# Fitting a nanobody to the UPF0102 protein BHV63_08070

A methionine in a loop just beyond a helix marks this site on BHV63_08070, a UPF0102 protein from Rikenellaceae. The binder is a 123-residue nanobody. Every structure and outcome here comes from computation, not from an assay.

Target, possibly one domain of the protein: MSRTGELGAAGEELAVAWLRAHGFIIMDRNWRMGRYELDIVAARGDRVHFVEVKLRREGGLTRPEEAMTPAKGRALLRAANCYIETCGVMLDCQIDLIAVEYAPDGSTEVRYVPDAVTLRW

Starting nanobody: QVQLVESGGGLVQAGGSLRLSCTASGRTSSIGTVAWFRQAPGKERDRVSAILFSVDYTWYHDSVKGRFTISRDNAKNTVYLQMNSLKPEDTAVYYCAARLRSRYLDLGGTVYWGQGTQVTVSS

Computed backbone of the complex, before any changes:
């Protein structure tokens, strides 16, 4: 696995750990169907959450919503709908973002942004 | 295609218990989620509880949490709703619903419903 792939895998593990620590049950990871991809699918309360994981090496404070381009948001919405159909989900859904920041000293920070893309049913 | 048949409804005094059953036939191996809904007169149909089969995730509406328990028996293709400490406000027609998994996305969001079973809780 390349160095970039190792950092990506480590970042996803931090996101999963954060979700579990906050009461989420992980349903799927790195789900794929055709061109559709979802990083993490998790459940908590009355909702299924499609969680996009974004890695950042700098301490920039760009709002996560600003990093979610309209094109990326639409792609995630289509992937979420595909998941709902193929896995038979019958709970409300939302799309969230987790940003994982790597500091130069090797420390990490996890930020959770709920409802980063509006879902339409 | 899936058919769902509810049973176990009836009349009960407040504080009592009922166990609802939802028995599925047909393409039962493709079921992804089963949920219980209820509809009181003049109200919209509300989701009461759900079970997602992939990881057996269970969910309960706040109004029934701690009193109702959803469970399943795969050998019998049956999902149960155990309803304890019943209150008059639990009076409603209870429906089970199932949503199937689809491998090809050609079966768009169809939810299969049972015919419903009446639950009446008297004070």
């Amino acid at each position: 696995m390349s160095r970039t792939g190792e950092l990506g895998a480590a970042g996803e593990e931090l996101a999963v750990a954060w979700l579990r620590a906050h009461g989420f049950i992980i349903m799927d990871r790195n789900w794929r169907m055709g061109r559709y991809e979802l990083d993490i699918v998790a459940a908590r309360g009355d909702r299924v959450h499609f969680v996009e994981v974004k890695l950042r090496r700098e301490g920039g404070l760009t709002r996560p919503e600003e990093a979610m381009t309209p094109a990326k948001g639409r792609a995630l919405l289509r992937a979420a709908n595909c998941y709902i159909e193929t896995c038979g989900v019958m709970l409300d859904c939302q799309i969230d973002l987790i940003a994982v920041e790597y500091a130069p000293d090797g420390s990490t920070e996890v930020r959770y942004v709920p409802d980063a893309v509006t879902l339409r049913w | 295609q899936v058919q769902l048949v509810e049973s176990g409804g009836g009349l009960v005094q407040a504080g009592g218990s009922l166990r609802l059953s939802c028995t599925a036939s047909g393409r039962t191996s493709s079921i992804g989620t089963v949920a219980w809904f209820r509809q009181a007169p003049g109200k919209e149909r509300d989701r009461v509880s759900a079970i997602l089969f992939s990881v057996d995730y269970t969910w309960y509406h706040d109004s029934v949490k701690g009193r109702f328990t959803i469970s399943r028996d795969n050998a019998k293709n049956t999902v149960y709703l155990q309803m304890n400490s019943l209150k008059p406000e639990d009076t409603a027609v209870y429906y089970c619903a199932a949503r199937l998994r689809s491998r090809y996305l050609d079966l768009g969001g169809t939810v299969y419903w049972g015919q419903g079973t009446q639950v009446t809780v008297s004070s």

Numbering is sequential along each chain, with no antibody scheme applied. The methionine is target Met90, and the binder surrounds it with Thr33 and Ala35 of CDR1 and Ala97, Arg99 and Val111 of CDR3. CDR3 also follows the target helix around Glu85, while CDR2 covers target Ile25, Met27 and Leu91.

Each design edits the reference, the best binder so far, which changes only when a design beats it.

## Design 1: G32I, L100F, R101Y

Against the reference, G32I with L100F and R101Y is predicted to lose on binding. Binder Gly32 and Leu100 only graze the target near Gly88, while Arg101 rests on target Thr86 and Cys87. The variant cannot be placed reliably. Three bulky hydrophobic groups may crowd this turn, but none is tested alone.

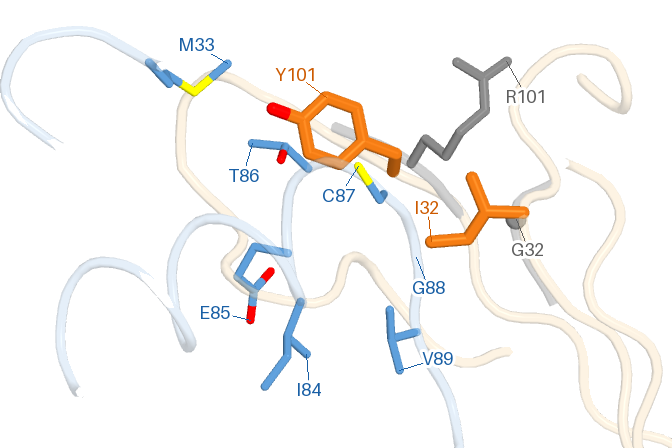
R101Y and G32I laid onto the reference pose near target Thr86, Cys87 and Gly88, with old side chains gray, new ones orange and target residues blue. Dashes in these pictures mark polar contacts in a single prediction; only those that persist from model to model count as bonds in the text.

## Design 2: L52F, L100W, R101K

The L52F, L100W and R101K edits reduce predicted affinity. Leu52 of CDR2 sits against target Met27 and Leu91, where a rigid ring might fit poorly. With no dependable pose, however, its effect cannot be separated from those of the CDR3 edits.

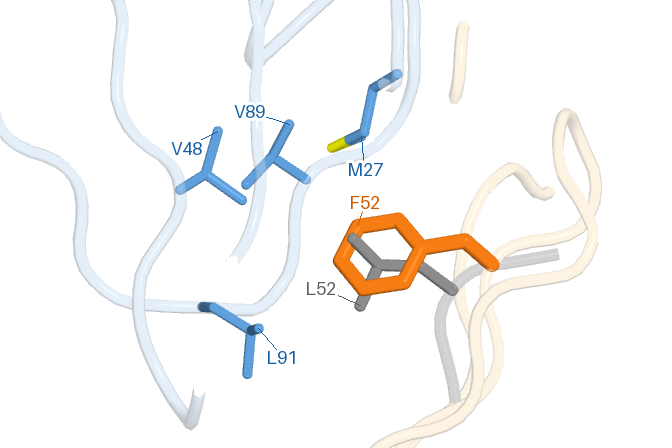
L52F beside target Met27, Val48 and Leu91.

## Design 3: L52V, Y57Q, R103L

If L52V, Y57Q and R103L are tested together, they are expected to come out behind the reference. Binder Tyr57 lies across target Ile25, Ala43, Arg44 and Leu91 and hydrogen-bonds to the Gly45 backbone, whereas Arg103 merely brushes target Met33. The new pose is uncertain, but losing the ring while shortening Leu52 plausibly leaves the hydrophobic patch underfilled.

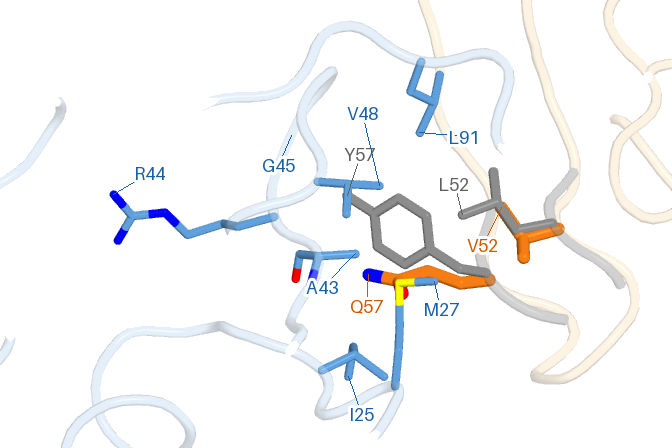
Y57Q and L52V laid onto the reference pose, with target Ile25, Met27, Gly45 and Leu91.

## Design 4: L52V, S102K, L107I

The binder bearing L52V, S102K and L107I is predicted to engage the target less tightly. Binder Ser102 makes main-chain hydrogen bonds with target Glu85 and Thr86, and Leu107 skims Glu85. A long lysine may not suit so close an approach, although no clear pose emerges and L52V is again a suspect.

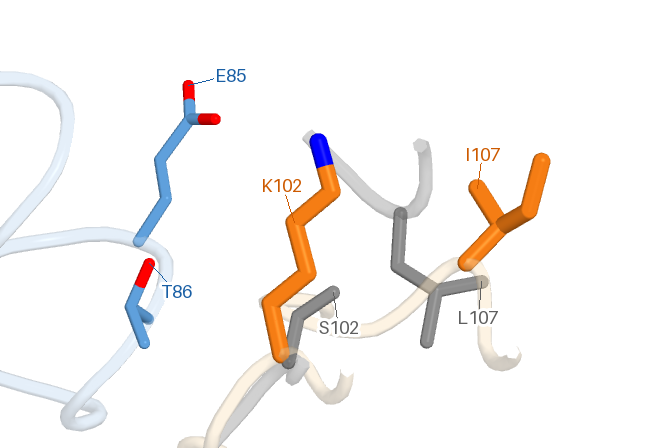
S102K and L107I near target Glu85 and Thr86.

## Design 5: T33V, A35M

Incorporating T33V and A35M is expected to reduce affinity. Binder Thr33 hydrogen-bonds to the target backbone at Gly88 and Met90, and both it and Ala35 touch Met90. Valine keeps threonine's shape without its hydroxyl, and methionine needs far more room than alanine. Either could explain why the variant finds no settled position.

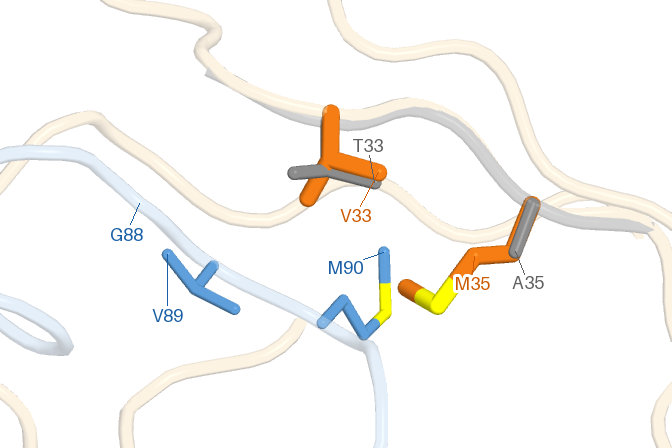
T33V and A35M laid onto the reference pose, with target Gly88, Val89 and Met90.

## Design 6: R99K, R101K

Against the reference, R99K with R101K is predicted to win on binding by a wide margin. Binder Arg99 lies against target Gly88 and Met90 and hydrogen-bonds to the Val89 backbone. Lys99 gives up that bond, but lies along all three residues and forms a salt bridge with target Glu85. Lys101 keeps arginine's contacts, while binder Ser102 loses its bond to target Thr86.

The new charge pair is the likeliest source of the gain, though the edits are not separated. This design becomes the reference.

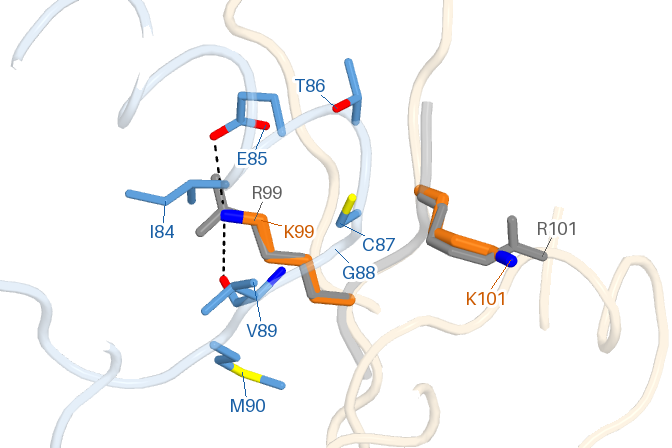
R99K and R101K along the target segment from Ile84 to Met90.

## Design 7: S54I, L100Y, K101A

The S54I, L100Y and K101A edits sharply reduce predicted affinity. Binder Ile54 makes firmer contact with target Met27, and Tyr100 stays peripheral. Ala101 still reaches target Cys87 but not Thr86, and binder Thr33 loses its main-chain bond with target Gly88 and its bond to Met90. These losses apparently outweigh the added packing.

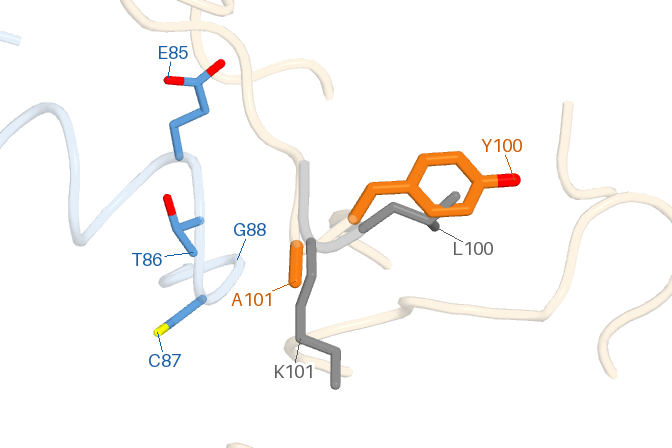
K101A and L100Y near target Glu85, Thr86, Cys87 and Gly88.

## Design 8: S54Y, Y57W, L105M

If S54Y, Y57W and L105M are tested, they are expected to come out far behind the reference. Binder Ser54 grazes target Met27, Leu105 leans on target Cys82, and Tyr57 supplies both a ring and a hydrogen bond. Tryptophan is wider and lacks the hydroxyl, so it may fit badly, but the variant yields no trustworthy pose to check.

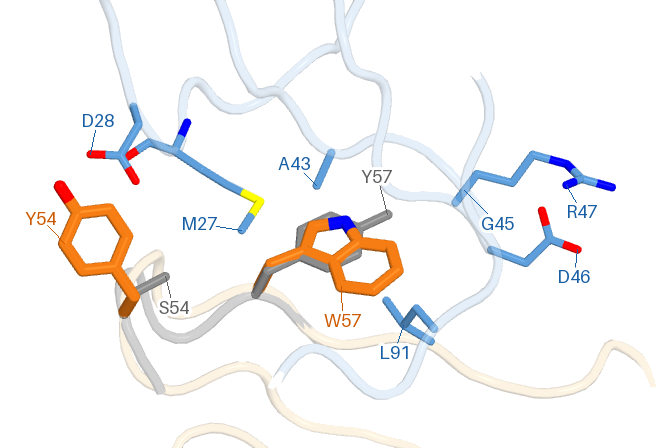
Y57W and S54Y laid onto the reference pose, with target Met27, Gly45 and Leu91.

## Design 9: L100H, R103I, L105N

The binder bearing L100H, R103I and L105N is predicted to engage the target less tightly. His100 remains marginal, Ile103 loses the faint touch on target Met33, and polar Asn105 no longer holds target Cys82. Binder Lys101 also slips off target Thr86. Binder Ser102 regains its bond to Thr86, which seems too little to offset the lost packing.

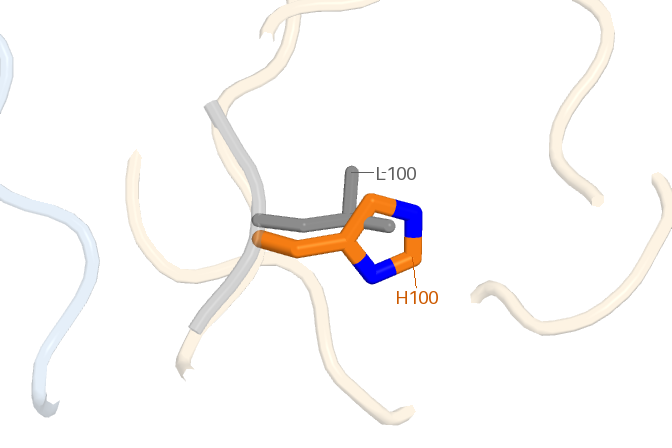
L100H, with no target residue close enough to draw.

## Design 10: G32L, W59K, A97L

Incorporating G32L, W59K and A97L is expected to reduce affinity greatly. Binder Trp59 covers target Asp46 and Leu91, and Ala97 adjoins target Met90. Lysine could in principle pair with the aspartate, yet no reliable complex forms in the prediction. The missing ring, or crowding from either leucine, may be responsible.

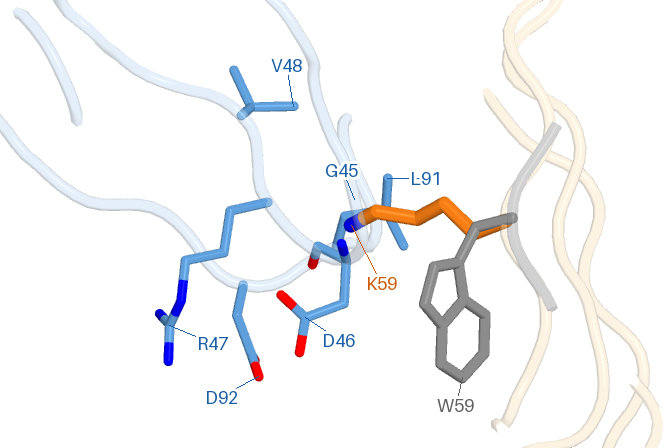
W59K laid onto the reference pose, with target Asp46 and Leu91.

## Design 11: T33V, A35V, L52F

Against the reference, T33V with A35V and L52F is predicted to lose heavily on binding. The edits remove the binder's Thr33 hydroxyl and add bulk beside target Met90, Met27 and Leu91, and the pose is unresolved. T33V and L52F have now each appeared in two losing designs, which suggests a cost without proving one.

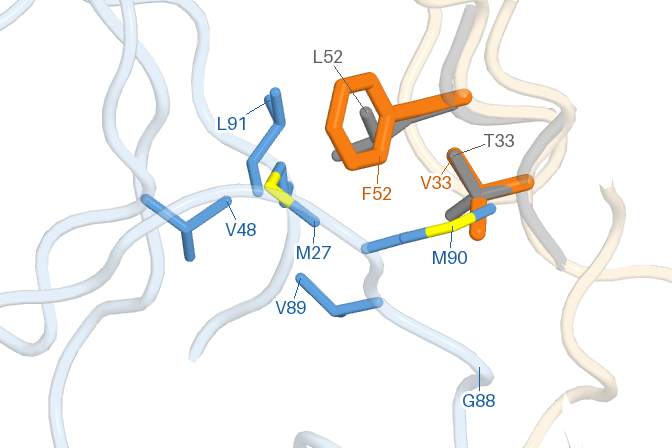
L52F and T33V laid onto the reference pose, with target Met27, Met90 and Leu91.

## Design 12: S102A, G108K, T110P

The S102A, G108K and T110P edits enhance predicted affinity. Binder Ala102 keeps the main-chain bond with target Glu85 and now nestles against that residue. Lys108 reaches Glu85 too, where glycine had no lasting contact. Pro110, like the threonine it replaces, stays clear of the target, though it may stiffen CDR3. Closer enclosure of Glu85 is a reasonable explanation, and this design becomes the reference.

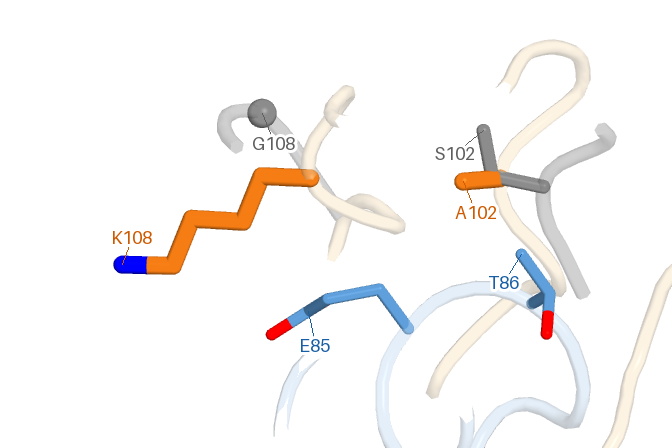
S102A and G108K beside target Glu85 and Thr86.

## Design 13: A98G, D106I, G109Q

If A98G, D106I and G109Q are tested, they are expected to come out behind the reference. Binder Asp106 forms a salt bridge with target Arg35 and a hydrogen bond with Tyr36; isoleucine trades both for contact with target Cys82 and Glu85. Positions 98 and 109 keep their contacts. Binder Arg47 gains a salt bridge with target Asp46, and binder Val111 settles against Met90, but these apparently do not repay the lost polar interactions.

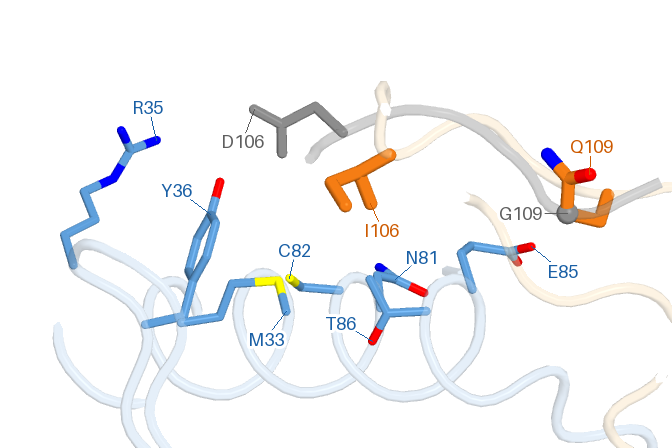
D106I and G109Q with target Arg35, Tyr36, Cys82 and Glu85.

## Design 14: L52I, L100W, L107E

The binder bearing L52I, L100W and L107E is predicted to engage the target more tightly. Ile52 keeps leucine's contacts with target Met27 and Leu91, while Trp100 and Glu107 only skim the surface near target Glu85. The edited contacts thus explain little, although binder Lys99 now reaches target Ile84 and Val111 meets Met90, hinting at better seating.

This design becomes the reference. It carries both L100W and R101K, which points to L52F as the problem in Design 2, albeit in a different background.

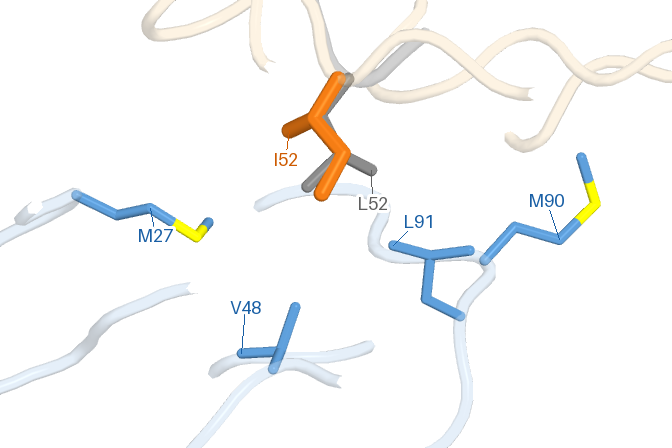
L52I beside target Met27, Val48 and Leu91.

## Design 15: V34R, A102V, V111S

Incorporating V34R, A102V and V111S is expected to reduce affinity severely. Binder Val34 lies at the fringe of target Met90, Val111 directly against it, and Ala102 close to target Glu85. No convincing pose results. Polar replacements near the methionine, or a branched side chain against the helix, could each be the cause.

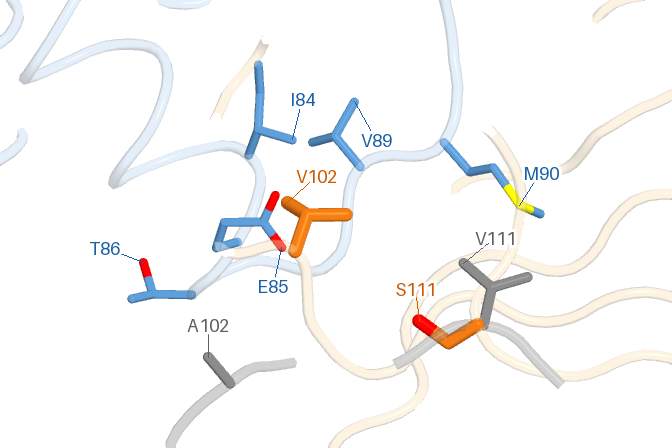
A102V and V111S laid onto the reference pose, with target Glu85, Thr86 and Met90.

## The resulting binder

Design 14 is the best overall, with a confidently modelled interface and far better predicted binding than the start. It carries L52I, R99K, L100W, R101K, S102A, L107E, G108K and T110P.

Final nanobody: QVQLVESGGGLVQAGGSLRLSCTASGRTSSIGTVAWFRQAPGKERDRVSAIIFSVDYTWYHDSVKGRFTISRDNAKNTVYLQMNSLKPEDTAVYYCAAKWKARYLDEKGPVYWGQGTQVTVSS

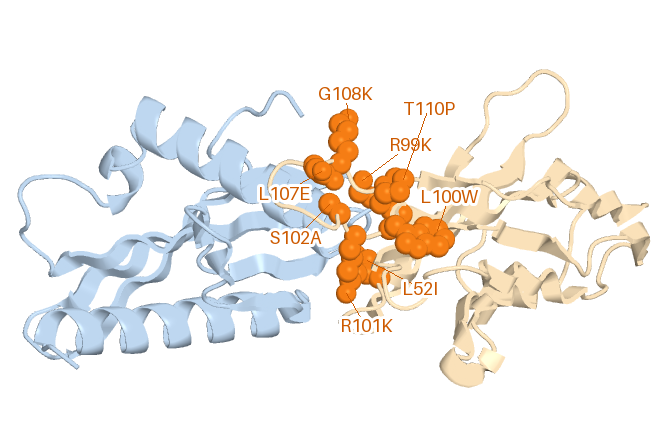
The final complex, with the target pale blue, the binder pale orange and side chains that differ from the start as orange spheres.

## What this target wants

Because edits come in groups, preferences at single positions remain inferences. Around target Met90, the predictions favor compact binder side chains: Thr33 with its hydrogen bonds to the target backbone, small Ala35 and Ala97, and hydrophobic Val111.

Along the target helix, they favor enclosing Glu85 with binder Lys99 as its charge partner, a small Ala102 and Lys108 alongside. Binder Lys101 covers target Thr86 and Cys87, while nonpolar Leu105 and hydrogen-bonding Asp106 meet target Tyr36.

Over the target's Ile25, Met27 and Leu91 patch and the adjoining Gly45 and Asp46, they favor a medium aliphatic side chain at binder position 52, preferably isoleucine, with Tyr57 and Trp59 retained.

The changes to avoid, on these predictions, are added bulk at binder positions 32, 35, 97 and 102, phenylalanine or valine at 52, and removal of the Thr33 hydroxyl, the CDR2 rings or the Asp106 carboxylate.